# Reading a mixed surface: a minibinder against isopentenyl-diphosphate delta-isomerase

How does a small protein hold a surface that is greasy in one place and charged in the next? The target here is isopentenyl-diphosphate delta-isomerase from an Acidobacteriota bacterium, possibly one domain of it.

The structures are computed, and the effects on binding, however plausible, are only predictions.

Target sequence: MSDSLILVDGDDREIGYARKEACHTGPGILHRAFSVVVVSGPTMLITRRSALKRTWPLYWSNACCSHPRPGESCAAAAARRLEEELDIRCELEFLYKFRYEADYDGAVGENELDWVFRGEYSGPVRPNAEEIADYRFVERRQLEREMRADPGRYTPWFRAIVLEHRLGRGEP

The chosen site sets Leu52, Pro57 and Leu58 beside basic Lys20, Arg48, Lys53 and Arg54, with acidic Glu110, Glu112, Glu130 and Asp134 close by. A binder must satisfy all three characters at once.

The binder is an 82-residue minibinder that meets the site with helix 2, helix 3, the loop between them and a C-terminal tail.

Starting binder, the first parent sequence: MSDEEFLREVLKNIPELREAFRKLREEGKISQQTLTNANIYLDMAEKGAISEQLLKHFRILMKRIKEAVDKGEAFKPTDDYK

Computed backbone of the complex, before any changes:
Amino acid sequence: MSDSLILVDGDDREIGYARKEACHTGPGILHRAFSVVVVSGPTMLITRRSALKRTWPLYWSNACCSHPRPGESCAAAAARRLEEELDIRCELEFLYKFRYEADYDGAVGENELDWVFRGEYSGPVRPNAEEIADYRFVERRQLEREMRADPGRYTPWFRAIVLEHRLGRGEP
Amino acid sequence: MSDEEFLREVLKNIPELREAFRKLREEGKISQQTLTNANIYLDMAEKGAISEQLLKHFRILMKRIKEAVDKGEAFKPTDDYK
């Protein structure tokens, strides 16, 4: 149960469960996920993924991302993981969902219906060093410039959120 | 050992650490990605560019690799995908 993910169809309807490993093997199986973007005024918190992760280790990404457990809402899961990974408690606003697929190394990848949340937070950040390798606050336009200059440093879902969905510009 | 003491030990032993990671890769105890990641940490330490957070994380990585190797096992990444 704790290692099972929620399978969804293209309309985000829950259709079953599968183990985390199966959902990420090869092209993967479409499952529900979330990404949290944290902003502090004109800046965005970006985090460097743990070197311990199976996929995209040491890549830069949004504040946190993960999967709801069976029976858990994405909002509850997002708040829980934000606290666990960064010791951040703030109100989260759901923005939109999008589907993406990405291959990491031919053996594993992502196939997700990703719920994007945004939170405003300017307090201290205490990252869990097992989960997060590094972090920084970066002005949103500068992040876009850095990401366009070296896209291979950033996770594919974070590139989509910042560059394709206009979150980094503060507009829909 | 404090993070400052750990950093001093890392800086003192950079060539030895690079060689140790290389040998672990040759022995199949770490992946190529883990070797690449370890060298990134060492490069940043040498340049004085390693943040407090990154140093803490590197310490954890080294501990996990040592634990696996001490058991006669290869280091494996976590099952945390996203």
């Amino acid at each position: 149960m704790s290692d099972s993910l929620i399978l969804v169809d293209g309309d985000d309807r829950e259709i079953g469960y599968a183990r985390k490993e199966a959902c990420h093997t090869g092209p993967g199986i479409l499952h529900r996920a979330f990404s949290v973007v944290v902003v502090s005024g004109p800046t965005m918190l970006i985090t460097r993924r743990s070197a311990l992760k199976r996929t995209w280790p040491l890549y830069w990404s949004n504040a946190c991302c993960s999967h709801p457990r069976p029976g858990e809402s994405c909002a509850a899961a997002a708040a829980r993981r934000l606290e666990e990974e960064l010791d951040i408690r703030c109100e989260l606003e759901f923005l939109y969902k999008f589907r993406y697929e990405a291959d990491y190394d031919g053996a594993v990848g992502e196939n997700e219906l990703d719920w994007v949340f945004r939170g405003e937070y300017s307090g201290p950040v205490r990252p869990n060093a097992e989960e997060i390798a590094d972090y920084r606050f970066v002005e949103r336009r500068q992040l876009e410039r850095e990401m366009r200059a070296d896209p291979g440093r950033y996770t594919p879902w974070f590139r989509a959120i910042v560059l394709e969905h206009r979150l980094g510009r503060g507009e829909p | 050992m404090s993070d400052e003491e750990f950093l001093r030990e890392v800086l003192k032993n950079i060539p030895e650490l690079r060689e140790a990671f290389r040998k672990l890769r040759e022995e199949g105890k770490i992946s190529q990605q883990t070797l690449t990641n370890a060298n990134i940490y060492l490069d940043m330490a040498e340049k004085g560019a390693i943040s407090e957070q990154l140093l803490k994380h590197f310490r954890i990585l080294m501990k996990r690799i040592k634990e696996a190797v001490d058991k006669g096992e290869a280091f494996k990444p976590t099952d945390d995908y996203k």

## Helix 2 and the loop after it

What happens if Ile40 to Met, in helix 2, trades a branched greasy side chain for a flexible one? The edit is predicted to be harmless, with no real gain, so Ile40 stays. Both side chains only graze the target's Arg48 and Leu58. Both are also apolar, which probably explains the similar result.

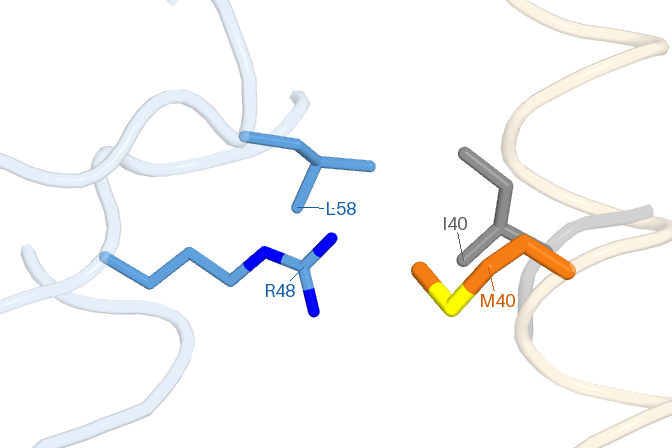
Ile40 to Met, with the old side chain in gray, the new one in orange and the target's Arg48 and Leu58 in blue. Dashes in these pictures mark polar contacts in a single prediction; a bond that most other predictions lack is treated as absent in the text.

In the loop, does Ser51 to Thr, which keeps the hydroxyl and adds a methyl group, change anything? It is predicted to strengthen binding, plainly though not dramatically, and Thr51 joins the parent sequence. Ser and Thr alike hydrogen-bond to the target's Asp134, so the contacts do not explain the gain.

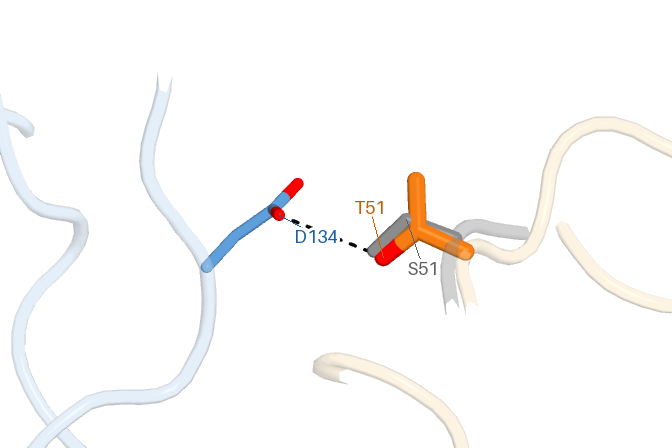
Ser51 to Thr beside the target's Asp134.

## Helix 3

Can Arg64, in helix 3, give up its positive charge for the aromatic ring of Tyr? Arg64 to Tyr is predicted to leave binding about where it was, and the parent sequence keeps Arg64. The mutant loses a salt bridge with the target's Glu130, but hydrogen-bonds to that same residue and packs against the target's Leu52. These new contacts may make up for the lost charge pairing.

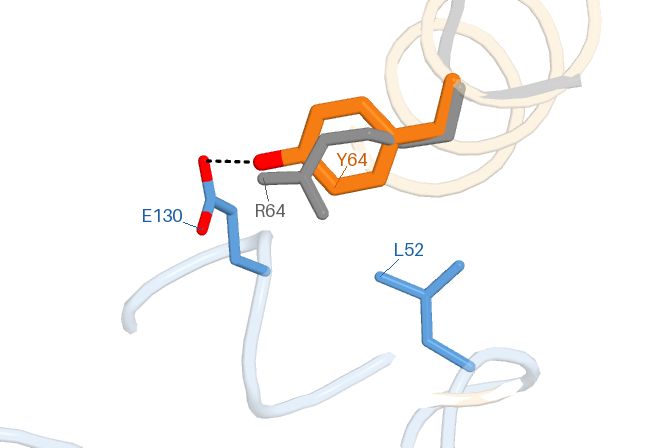
Arg64 to Tyr near the target's Leu52 and Glu130.

Near the start of the same helix, what follows when Leu54 to Ala trims the side chain to a single methyl group? Binding is predicted to strengthen by a large margin, and Ala54 is carried forward. The backbone hydrogen bond between position 54 and the target's Ala133 survives, while Leu54's packing on Ala133 and Asp134 goes. The binder's Thr51 now packs on Asp134. Perhaps a small residue suits this spot beside a charged side chain better than a bulky greasy one, though the contacts alone do not account for so large a gain.

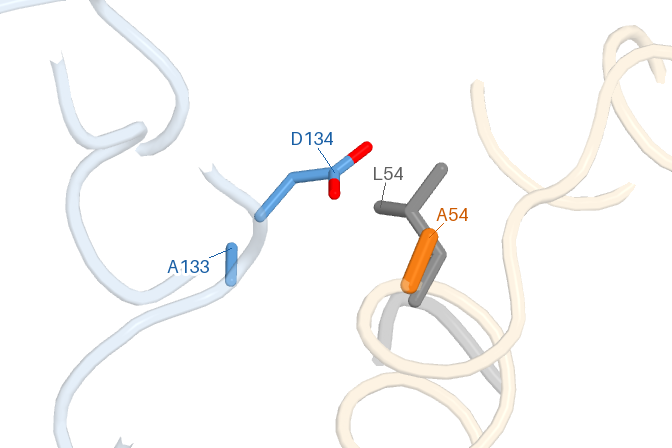
Leu54 to Ala beside the target's Ala133 and Asp134.

## Helix 2 over Leu58

Back in helix 2, how does Tyr41 to Phe fare, when all it removes is a hydroxyl? This edit is predicted to be helpful, and Phe41 enters the parent sequence. Tyr41 packs on the target's Leu58; Phe41 packs on Leu58 and on Ala51 as well. A fully apolar ring probably suits these two apolar neighbors better.

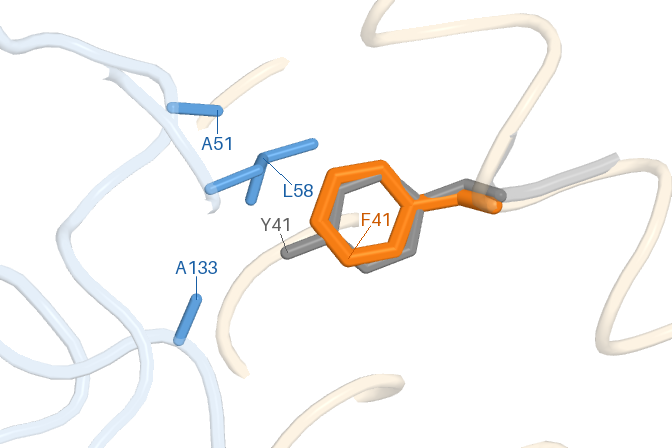
Tyr41 to Phe near the target's Ala51, Leu58 and Ala133.

And if the ring goes altogether, with Phe41 to Ala? The mutant is predicted to weaken binding severely, so Phe41 stays. Ala41 makes no steady contact with the target. Ile40 also stops packing on the target's Leu58, and His57 loses its hydrogen bond to the target's Ser50. The likely reason is that a methyl group is too small to replace the ring.

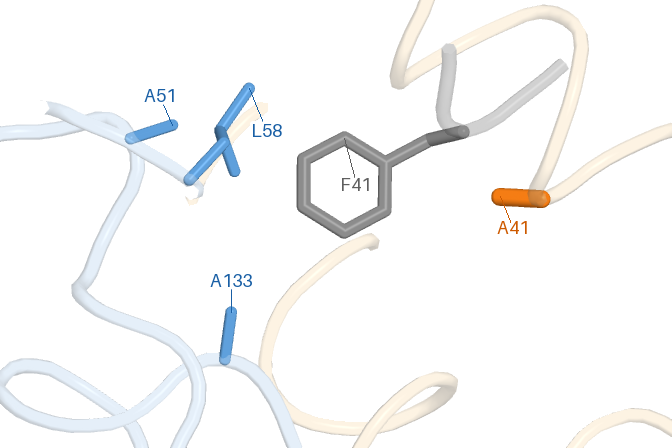
Phe41 to Ala near the target's Ala51, Leu58 and Ala133.

## The tail's aromatic and the face of helix 2

Tyr81 sits near the end of the tail. Does Tyr81 to Phe matter there? It is predicted to be harmless, neither better nor worse, and Tyr81 remains. Either ring packs on the target's Lys20, His24, Arg54, Thr55 and Val108, which suggests that the ring matters more than the hydroxyl.

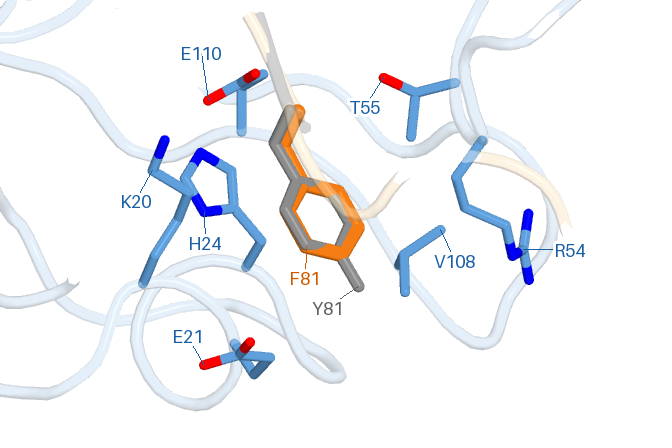
Tyr81 to Phe among the target's Lys20, Glu21, His24, Arg54, Thr55, Val108 and Glu110.

In helix 2, what does Asn37 to Trp do, replacing a modest polar side chain with the largest aromatic one? The mutant is predicted to weaken binding, and Asn37 is kept. Asn37 packs on the target's Ala51 and Leu58, whereas Trp37 keeps only Leu58. Around it, Gln33 loses its packing on the target's Pro57, Ile40 on Leu58 and Phe41 on Ala51. The bulk of Trp may crowd these neighbors away.

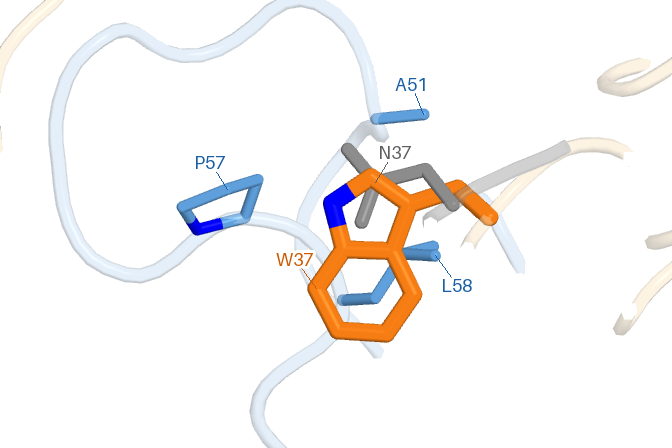
Asn37 to Trp near the target's Ala51, Pro57 and Leu58.

## The C-terminal tail

How does the tail respond to Pro77 to Glu, which puts a negative charge where a rigid ring was? Little change is predicted, and Pro77 stays. Pro77 packs on the target's Arg54; Glu77 packs on both Lys53 and Arg54. Opposite charges should favor this, but Arg64 no longer packs on the target's Leu52, and Asp79 comes near the target's Glu21, a like charge. Such losses may cancel the benefit.

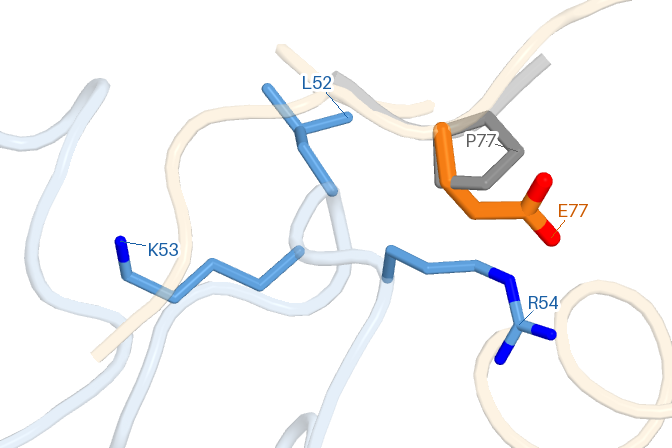
Pro77 to Glu near the target's Leu52, Lys53 and Arg54.

Three residues on, does Asp80 to Asn, a similar shape without the charge, alter the outcome? The edit is predicted to be harmless, and the parent sequence is unchanged. Asp80 forms salt bridges with the target's Lys20 and Lys53 but also lies close to Glu131, another acid. Asn80 gives up both the attraction and the repulsion, which may balance out, and its backbone hydrogen-bonds to Lys53.

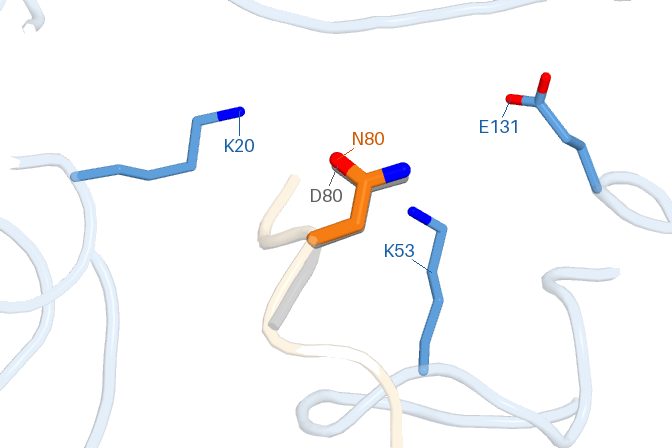
Asp80 to Asn near the target's Lys20, Lys53 and Glu131.

What of the last residue, if Lys82 to Met keeps the length and drops the charge? Binding is predicted to stay about the same, so Lys82 remains. Met82 loses salt bridges with the target's Glu112 and Asp114 and hydrogen bonds to Ser35 and Tyr100. It keeps the packing on Ala33, Cys65, Glu112 and Trp157, and the backbone hydrogen bonds to Lys53 and Glu110. Those shared contacts may be what holds the tail's end.

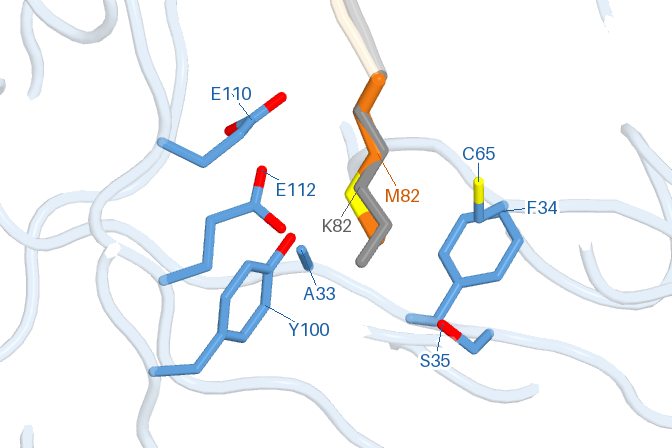
Lys82 to Met among the target's Ala33, Phe34, Ser35, Cys65, Tyr100, Glu110 and Glu112.

## Both helices, from His57 to Met44

Midway along helix 3, can His57 to Ile swap a polar ring for a greasy branch? The mutant is predicted to be severely harmful, and His57 stays. His57's side chain hydrogen-bonds to the target's Ser50 and to the backbone of Ala51 and Ala129, and it packs on Ser50 and Ala133. Ile cannot form those side-chain hydrogen bonds, a probable cause. The model gives no trustworthy placement for this mutant, so its own contacts cannot be read.

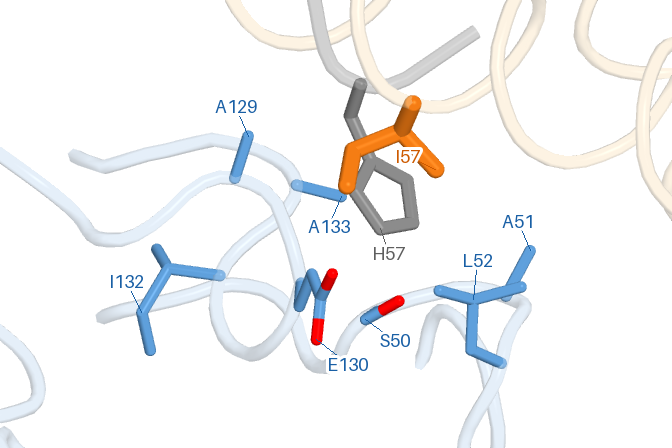
His57 to Ile near the target's Ser50, Ala51, Leu52, Ala129, Glu130, Ile132 and Ala133.

In helix 2, is Gln33 to Thr, shorter but still polar, an acceptable trade? It is predicted to weaken binding greatly, and Gln33 is retained. Gln33 packs on the target's Pro57 and hydrogen-bonds to Tyr104. Thr33 instead packs on Arg54 and Tyr104 and hydrogen-bonds to Asp105. Elsewhere, Ile40 and Phe41 lose packing, and Ala54 loses its backbone hydrogen bond to the target's Ala133. The shorter side chain probably cannot stand in for Gln.

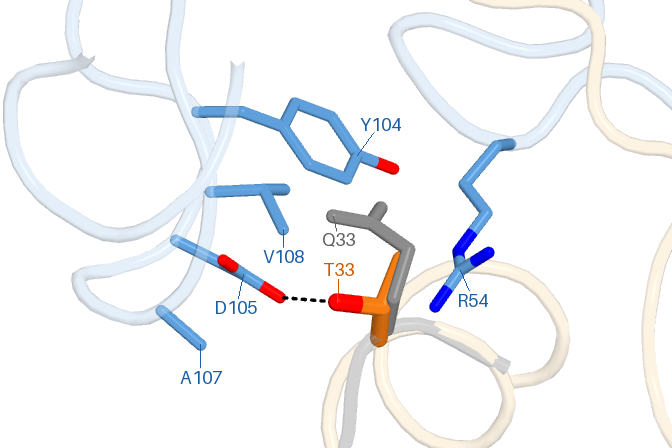
Gln33 to Thr, with the old binder laid onto the new pose, near the target's Arg54, Tyr104, Asp105, Ala107 and Val108.

Near the start of helix 3, what does Gln53 to Lys do, adding a positive charge at similar length? A large loss of binding is predicted, and Gln53 stays. Its side chain hydrogen-bonds to the backbone of the target's Ile132 and packs on Pro127, Asp134 and Tyr135. Lys lacks the neutral amide of Gln, which may be the trouble, but this mutant too has no reliable modelled placement.

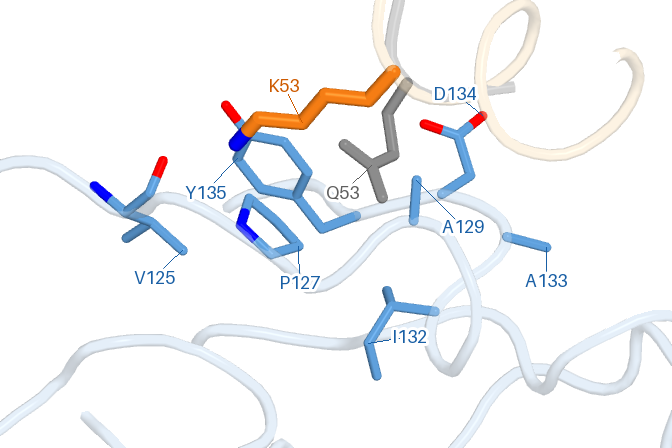
Gln53 to Lys, laid onto the earlier design's pose, near the target's Val125, Pro127, Ala129, Ile132, Ala133, Asp134 and Tyr135.

Returning to position 57, does His57 to Arg, polar but longer and charged, work? This edit is predicted to be severely harmful, so His57 holds its place. Again no dependable pose emerges to show what replaces His57's contacts. Since Ile fails here as well, the site seems to need a side chain both polar and compact.

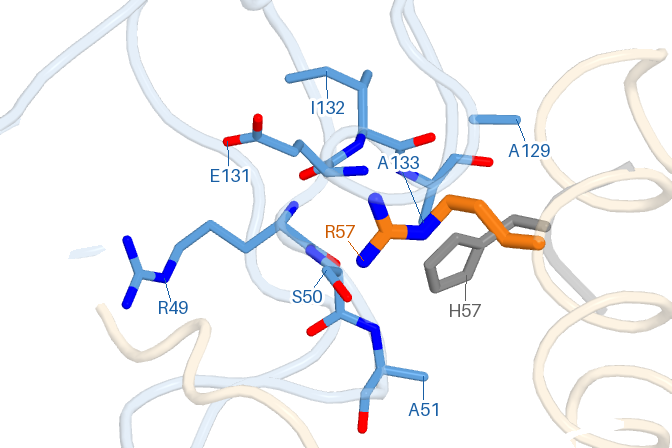
His57 to Arg, laid onto the earlier design's pose, near the target's Arg49, Ser50, Ala51, Ala129, Glu131, Ile132 and Ala133.

Farther along helix 3, what does Leu61 to Tyr bring with its larger ring? No meaningful change in binding is predicted, and Leu61 remains. Leu61 only brushes the target's Ala51 and Leu52, while Tyr61 packs on both. Asp79 also comes near the target's Glu21, a like charge that may offset the extra packing.

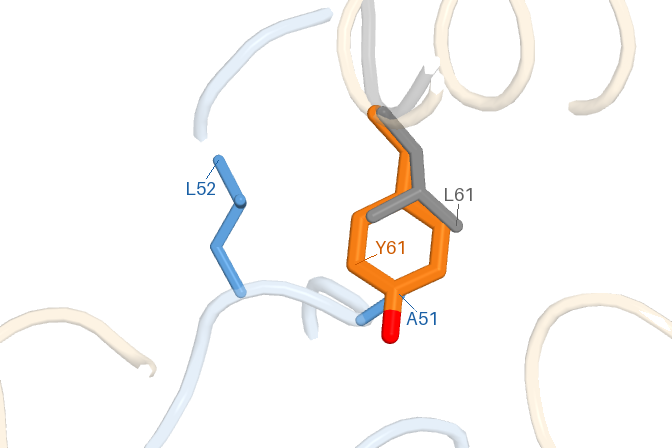
Leu61 to Tyr beside the target's Ala51 and Leu52.

Could position 53 manage with something small and uncharged, as in Gln53 to Ser? The mutant is predicted to weaken binding severely, and Gln53 is kept. Ser53 still packs on the target's Tyr135 but loses Pro127, Asp134 and the hydrogen bond to Ile132's backbone. Ile40 and Phe41 also lose packing. Ser is probably too short to replace Gln.

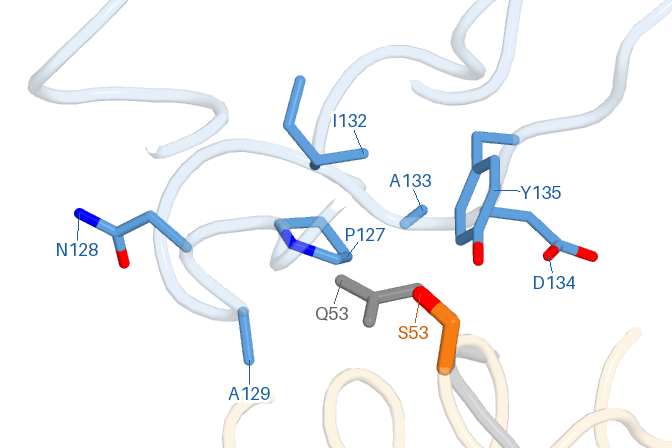
Gln53 to Ser near the target's Pro127, Asn128, Ala129, Ile132, Ala133, Asp134 and Tyr135.

Toward the end of helix 2, what if Met44 to Arg brings in a positive charge? Predicted binding falls sharply, and Met44 stays. Met44 lightly touches the target's Arg48; Arg44 has no steady contact, and Ile40 and Phe41 lose their packing on the target. Repulsion between two positive charges is a likely reason.

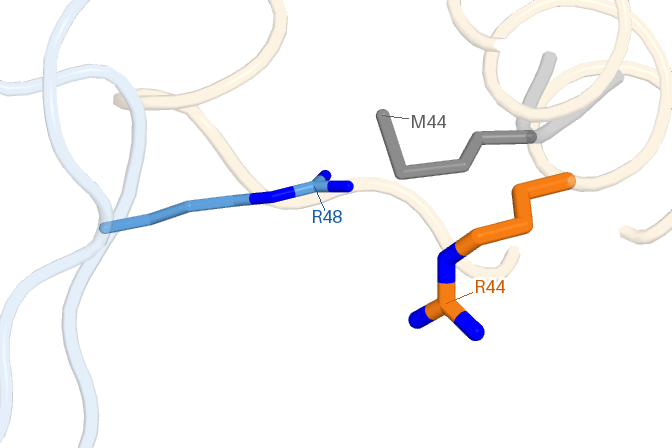
Met44 to Arg beside the target's Arg48.

## The finished interface

The overall best design carries Thr51, Ala54 and Phe41, and is predicted to bind far more strongly than the starting binder.

Final binder: MSDEEFLREVLKNIPELREAFRKLREEGKISQQTLTNANIFLDMAEKGAITEQALKHFRILMKRIKEAVDKGEAFKPTDDYK

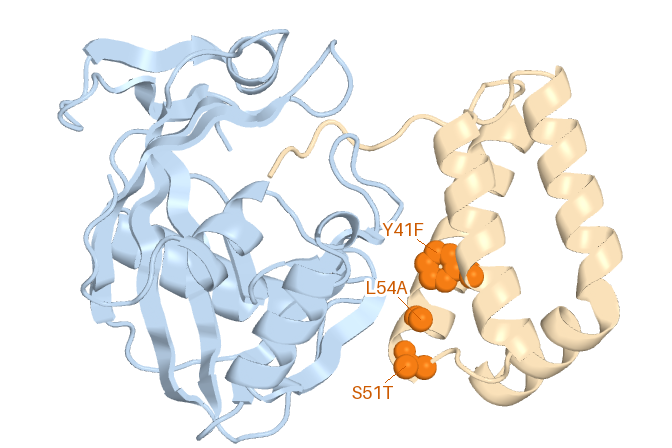
The whole final complex, with the target pale blue, the binder pale orange and the side chains that differ from the start as orange spheres.

## What this target wants from a binder

The predictions favor an apolar aromatic at position 41, over the target's Ala51 and Leu58: Phe is preferred to Tyr, and Ala fails. They favor Gln at 33 and 53, and His at 57, as polar anchors. No replacement tried at these three positions is tolerated. At 54 they favor a small residue, and at 51 Thr over Ser, for reasons the contacts leave open.

The tail looks more forgiving. Position 81 accepts Tyr or Phe, though no non-aromatic residue is tested there, and single changes at 77, 80 and 82 make little difference. Positions 40, 61 and 64 also tolerate the one edit tried at each.

What the predictions advise against is a positive charge at 44, facing the target's Arg48, a bulky Trp at 37, and short or charged stand-ins for the polar anchors. They also suggest that an added contact does not guarantee a gain in predicted binding.